Engineer: The target is a STAS/SEC14 domain-containing protein from Flavobacteriaceae: MEFEKSKYSKILNYYKIEKPFGNFYLCEHFFIAELSEGIHFDWKMIENVSVDLIDYYGNKTSLGYISNRINSYSIDPHFWNKIDKKYGIFTNSAIVYYNEMMYMNATLEKQFSNINIKRCISLEEAINWVLEKETNK

The starting binder is this nanobody: QVQLVESGGGVVQPGRSLRLSCAASGFTLEIGSMGWYRQAPGKQRELVAYIYLGLDFTRYADSVKGRFTISRDNSKNTMYLQMNSLKPEDTAVYYCARRPGPGPGDYYWGQGTQVTVSS

Analyst: All structures and binding outcomes here are computed predictions, not measurements.

Engineer: After Ser33Arg, how well does the nanobody bind?

Analyst: Probably far less well. In CDR1, the binder's Ser33 hydrogen-bonds to Glu28 in a target loop. Arginine might seem a natural partner for glutamate, but this variant has no reliable bound structure, suggesting the long side chain doesn't fit.

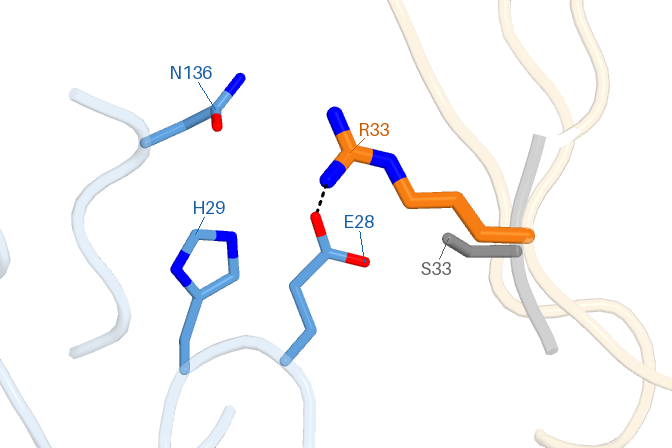
Ser33Arg near target Glu28 and His29, with the old side chain gray, the new one orange and target residues blue. In every panel, a dashed line is a polar contact in that particular model; only those that persist from model to model count as bonds in the text.

Engineer: Ile31Leu+Pro102Ile would impair recognition of the target. True?

Analyst: True, predicted recognition is severely impaired. The binder's Ile31, in CDR1, rests against target Ile11, while its Pro102, in CDR3, nestles among target Asn13, Tyr14, Cys27, Glu28 and Tyr56. Both replacements are hydrophobic, yet no convincing complex emerges. This pair alone can't show which is responsible.

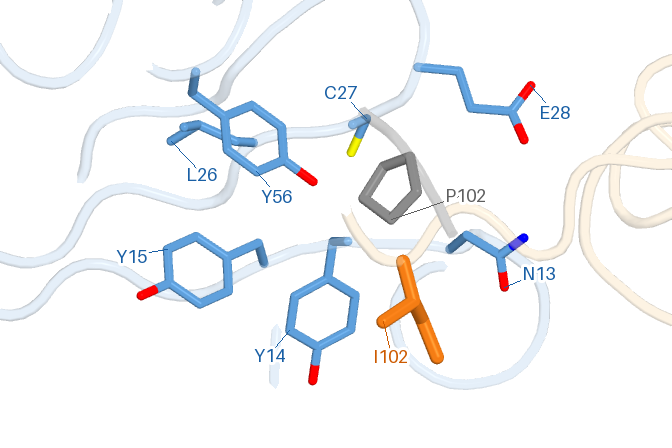
Pro102Ile overlaid on the baseline pose, near target Tyr14, Cys27 and Tyr56.

Engineer: I only have budget for variants that improve binding. Does Ser33Asn+Pro100Thr qualify?

Analyst: It doesn't; predicted binding drops sharply. The binder's Pro100, in CDR3, only grazes target Asn13, and asparagine could in principle keep serine's bond to target Glu28. But the variant's placement is uncertain, and either added bulk or a looser loop could be the cause.

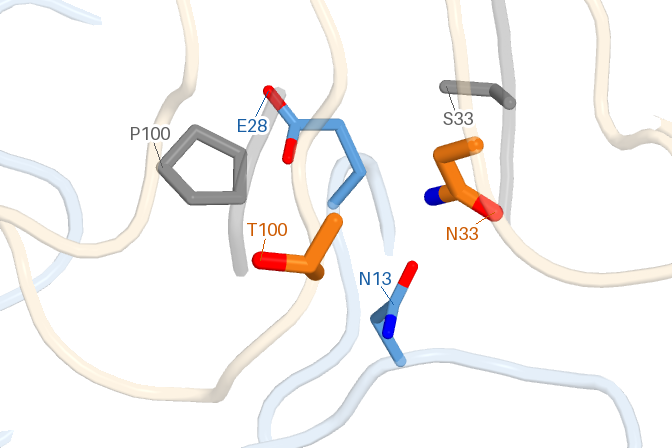
Ser33Asn+Pro100Thr with target Asn13 and Glu28.

Engineer: Which direction does binding move with Pro104Glu?

Analyst: Steeply downward, in the prediction. The binder's Pro104 lies against Tyr57 on a target helix, and with glutamate there is no dependable pose. Proline probably offers a nonpolar surface and a stiffness in CDR3 that a flexible, charged residue lacks.

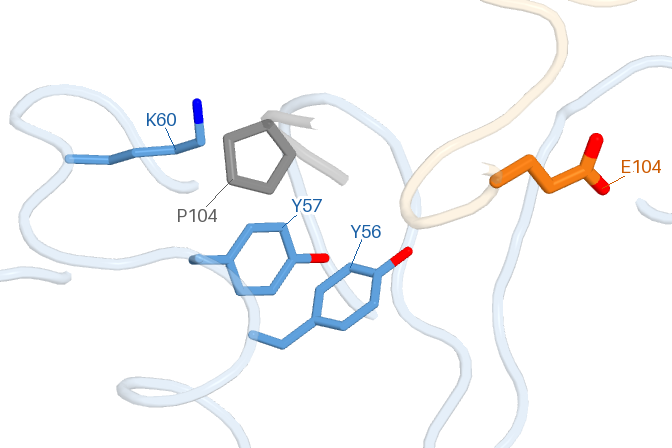
Pro104Glu overlaid on the baseline pose, near target Tyr56, Tyr57 and Lys60.

Engineer: Is Tyr52Phe an upgrade over the baseline?

Analyst: No, it's a large predicted downgrade. In CDR2, the binder's Tyr52 sits against target Leu12, His29 and Leu131 and hydrogen-bonds to that histidine. Phenylalanine lacks only the hydroxyl, yet the complex becomes uncertain, which suggests the hydrogen bond matters.

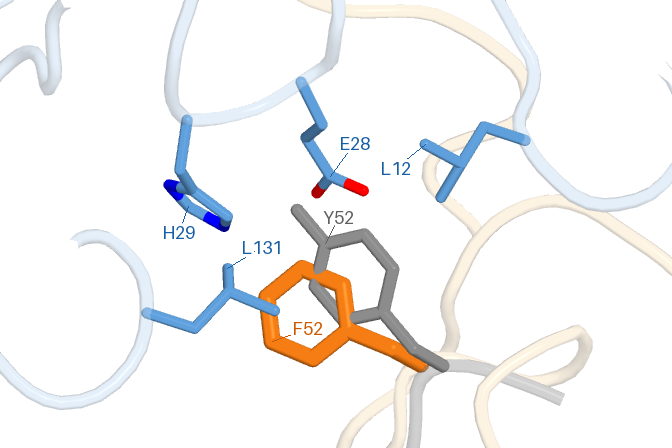
Tyr52Phe among target Leu12, His29 and Leu131.

Engineer: What's your verdict on Glu30Thr+Ile31Thr: a help, a hindrance, or neither?

Analyst: A major hindrance to modelled binding, with no settled pose. The binder's Glu30 only brushes target Ile11, whereas its Ile31 packs against that residue. Smaller, more polar threonine may weaken this hydrophobic contact, though the pair doesn't separate the two effects.

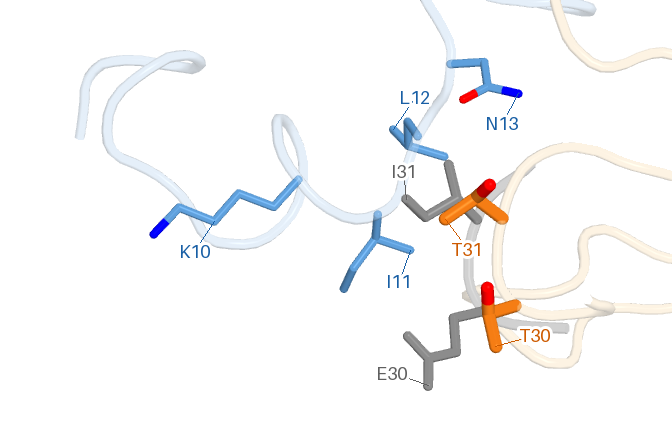
Glu30Thr+Ile31Thr beside target Lys10, Ile11, Leu12 and Asn13.

Engineer: How well does the nanobody bind after Ser33Phe?

Analyst: Probably much less well, and it can't be placed reliably. Phenylalanine's side chain cannot hydrogen-bond to target Glu28. Like arginine and asparagine, it is also larger than serine, so limited room is a plausible common explanation.

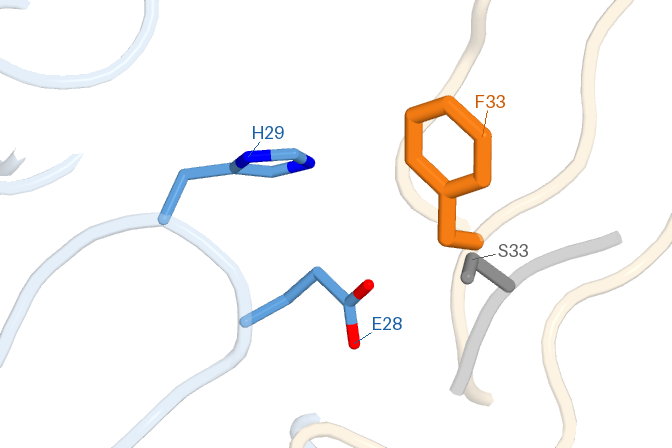
Ser33Phe beside target Glu28 and His29.

Engineer: True or false: Phe57Arg+Pro102Trp would impair recognition.

Analyst: True, recognition is expected to suffer greatly, and no credible pose remains. The binder's Phe57, in CDR2, leans on Leu131 and Glu132 in a target helix. Arginine replaces that aromatic surface with a charge, while tryptophan may overcrowd proline's niche around target Tyr14 and Cys27. Either could do the damage.

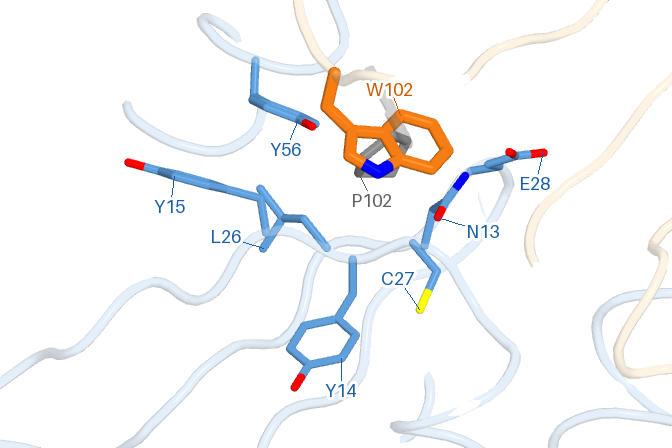
Pro102Trp overlaid on the baseline pose, near target Tyr14, Cys27 and Tyr56.

Engineer: Does Tyr52Ala+Gly101Glu qualify for my budget?

Analyst: It doesn't; computed binding falls a long way, leaving the pose unresolved. Alanine removes both the ring and the hydroxyl that engage target His29, which may be explanation enough. The binder's Gly101, in CDR3, only skims target Asn13 and Glu28, but glutamate there could add charge repulsion.

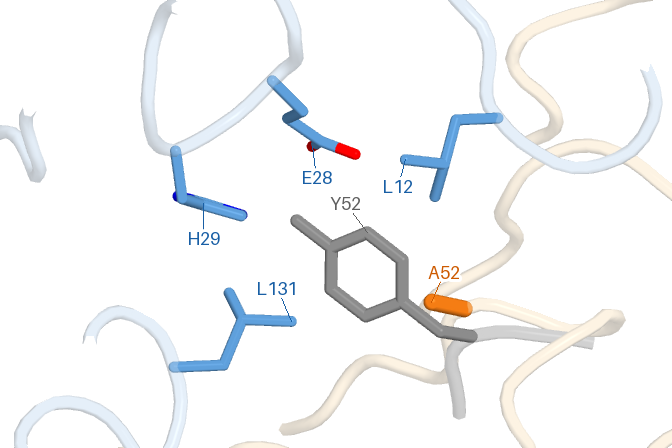
Tyr52Ala among target Leu12, His29 and Leu131.

Engineer: Which way does binding go with Arg99Tyr+Gly101Tyr?

Analyst: Far downward, by prediction, with no trustworthy complex. The binder's Arg99 lies against target Glu28, where its positive charge should be welcome. Losing that charge or crowding CDR3 with two rings might explain the drop.

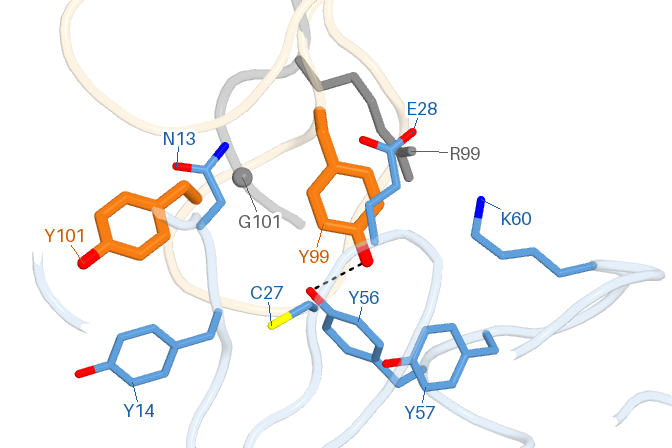
Arg99Tyr+Gly101Tyr near target Asn13, Glu28 and Tyr56.

Engineer: Would Ile31Tyr be an upgrade?

Analyst: No, a substantial downgrade in predicted binding. The binder's Ile31 meets target Ile11 in a compact, aliphatic contact. With tyrosine the docking is uncertain, perhaps because a long, flat ring fits that spot poorly.

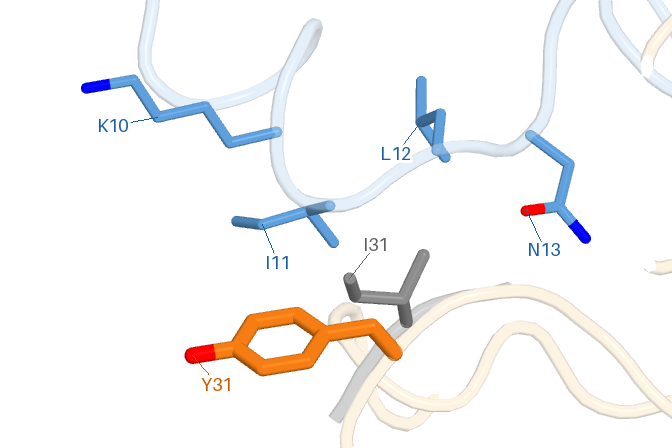
Ile31Tyr beside target Lys10, Ile11, Leu12 and Asn13.

Engineer: Is Pro102Ile alone a help, a hindrance, or neither?

Analyst: A severe hindrance, as modelled. Even with the binder's Ile31 intact, no reliable pose appears. Proline's compact ring probably both shapes CDR3 and fits between the target's Asn13, Tyr14, Cys27, Glu28 and Tyr56 in a way branched isoleucine cannot.

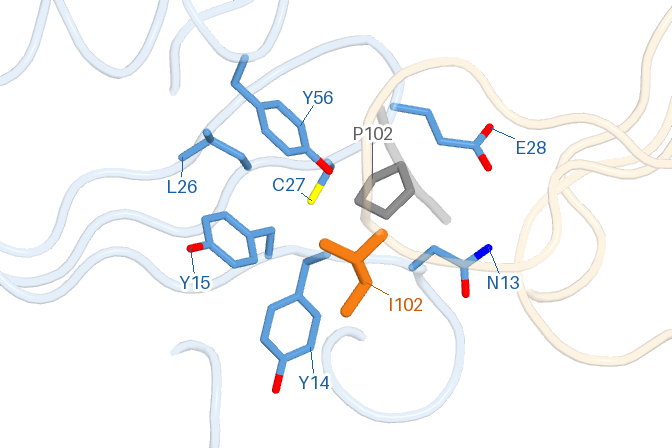
Pro102Ile overlaid on the baseline pose, near target Asn13, Tyr14, Cys27 and Tyr56.

Engineer: After Gly103Arg, how well does it bind?

Analyst: Probably better than before, so this becomes the baseline. In CDR3, the binder's Gly103 hydrogen-bonds to target Tyr56 through its own backbone. Arginine packs against that tyrosine and bonds to the backbone of target Asp55 and Tyr56. Its long stem and hydrogen-donating tip seem to suit this part of the helix.

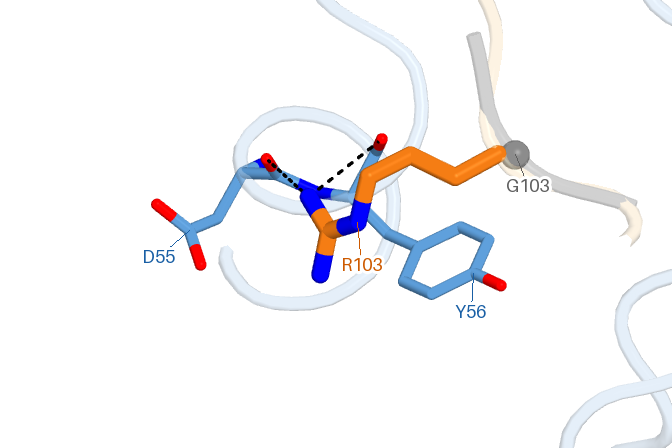
Gly103Arg with target Asp55 and Tyr56.

Engineer: Adding Ile31Thr to that baseline would impair recognition. True?

Analyst: True, predicted recognition is impaired. Threonine still contacts target Ile11, but the binder's Ser33 loses a backbone hydrogen bond to target Glu28, and its Arg103 loses the bonds to the backbone of target Asp55 and Tyr56. A smaller, more polar side chain may shift how the whole binder sits.

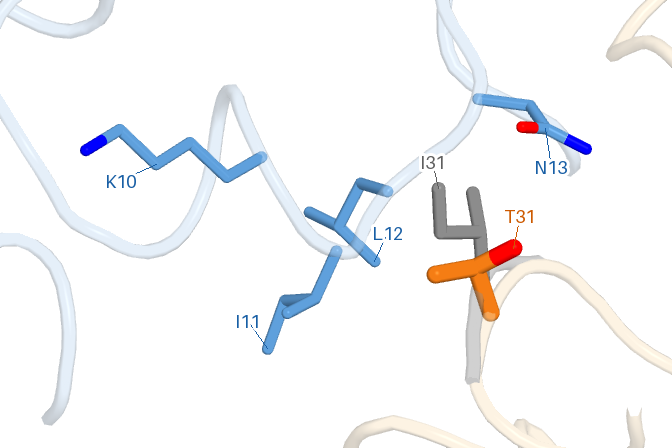
Ile31Thr beside target Lys10, Ile11, Leu12 and Asn13.

Engineer: Does Gly101Ser earn a place in the budget?

Analyst: It does; predicted binding goes up, and it joins Gly103Arg in the baseline. Glycine grazes target Asn13 and Glu28, while serine grazes target Asn13 and Tyr56. The binder's Arg99 gains a backbone hydrogen bond to target Asn13, but its Arg103 loses the bonds to the target's backbone. That trade doesn't clearly explain the gain.

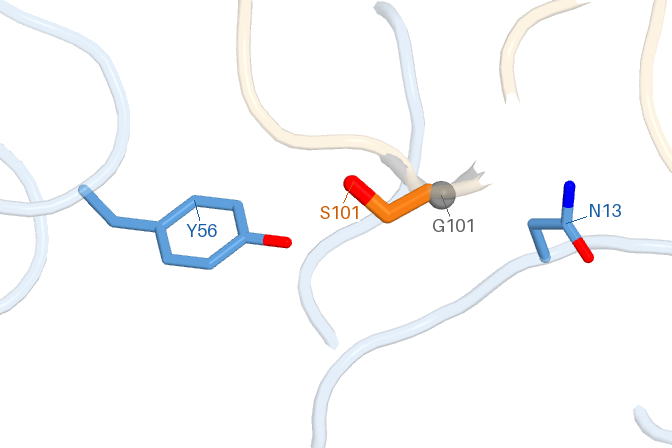
Gly101Ser with target Asn13 and Tyr56.

Engineer: Which direction does binding move with Glu30Thr+Pro100Ala?

Analyst: Upward, in the prediction, and both are kept. As before, binder positions 30 and 100 hardly touch target Ile11 and Asn13, respectively. Elsewhere, the binder's Arg99 swaps its bond to target Asn13 for one to the backbone of target Glu28. Its Arg103 regains the bond to target Asp55, and its Pro104 reaches target Thr61. The loops may settle differently, but neither mutation can be credited alone.

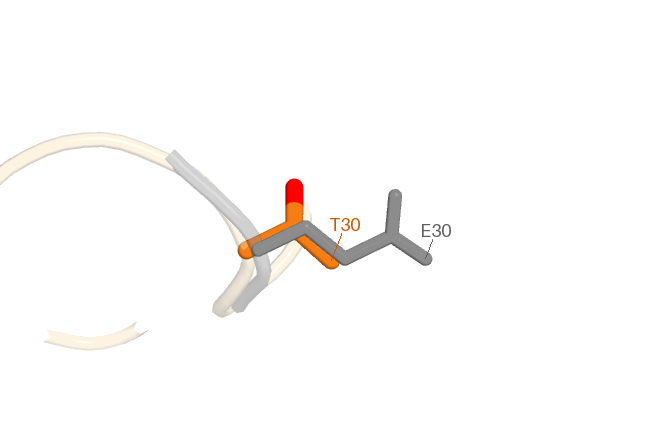
Glu30Thr, with no target residue close enough to be drawn.

Engineer: Which design is best overall?

Analyst: The one carrying Glu30Thr+Pro100Ala+Gly101Ser+Gly103Arg, which has a confidently modelled interface and is predicted to bind far better than the start: QVQLVESGGGVVQPGRSLRLSCAASGFTLTIGSMGWYRQAPGKQRELVAYIYLGLDFTRYADSVKGRFTISRDNSKNTMYLQMNSLKPEDTAVYYCARRASPRPGDYYWGQGTQVTVSS

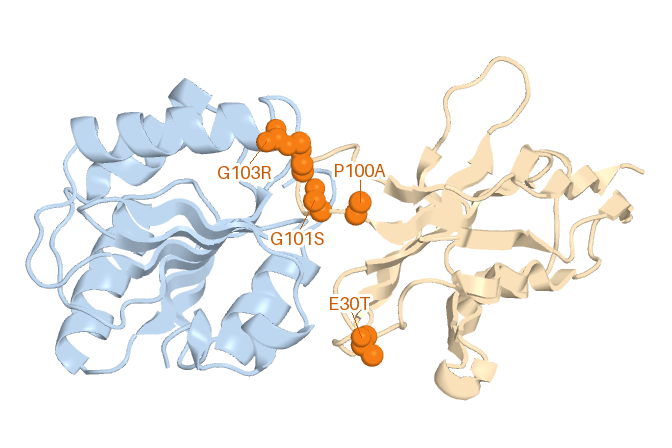
The final complex, with the target pale blue, the binder pale orange and side chains that differ from the start as orange spheres.

Engineer: So what does this target want from a binder?

Analyst: The predictions favor a closely fitted core. On the binder, that means aliphatic Ile31 against target Ile11, small Ser33 bonding to target Glu28, and Tyr52 offering its hydroxyl to target His29. It also means compact prolines at 102, between the target's loops, and 104, against target Tyr57. The binder's Phe57 and Arg99 look worth keeping, though they change only in paired mutations. Its Gly32, Tyr50, Leu55 and Arg59 also make contacts but are never varied.

Predicted gains come around that core: arginine at binder position 103, reaching target Asp55 and Tyr56, serine at 101, and threonine at 30 together with alanine at 100. The predictions disfavor enlarging the binder's Ser33, removing its Tyr52 hydroxyl, making position 31 polar or aromatic, and giving positions 102 or 104 bulky or charged replacements.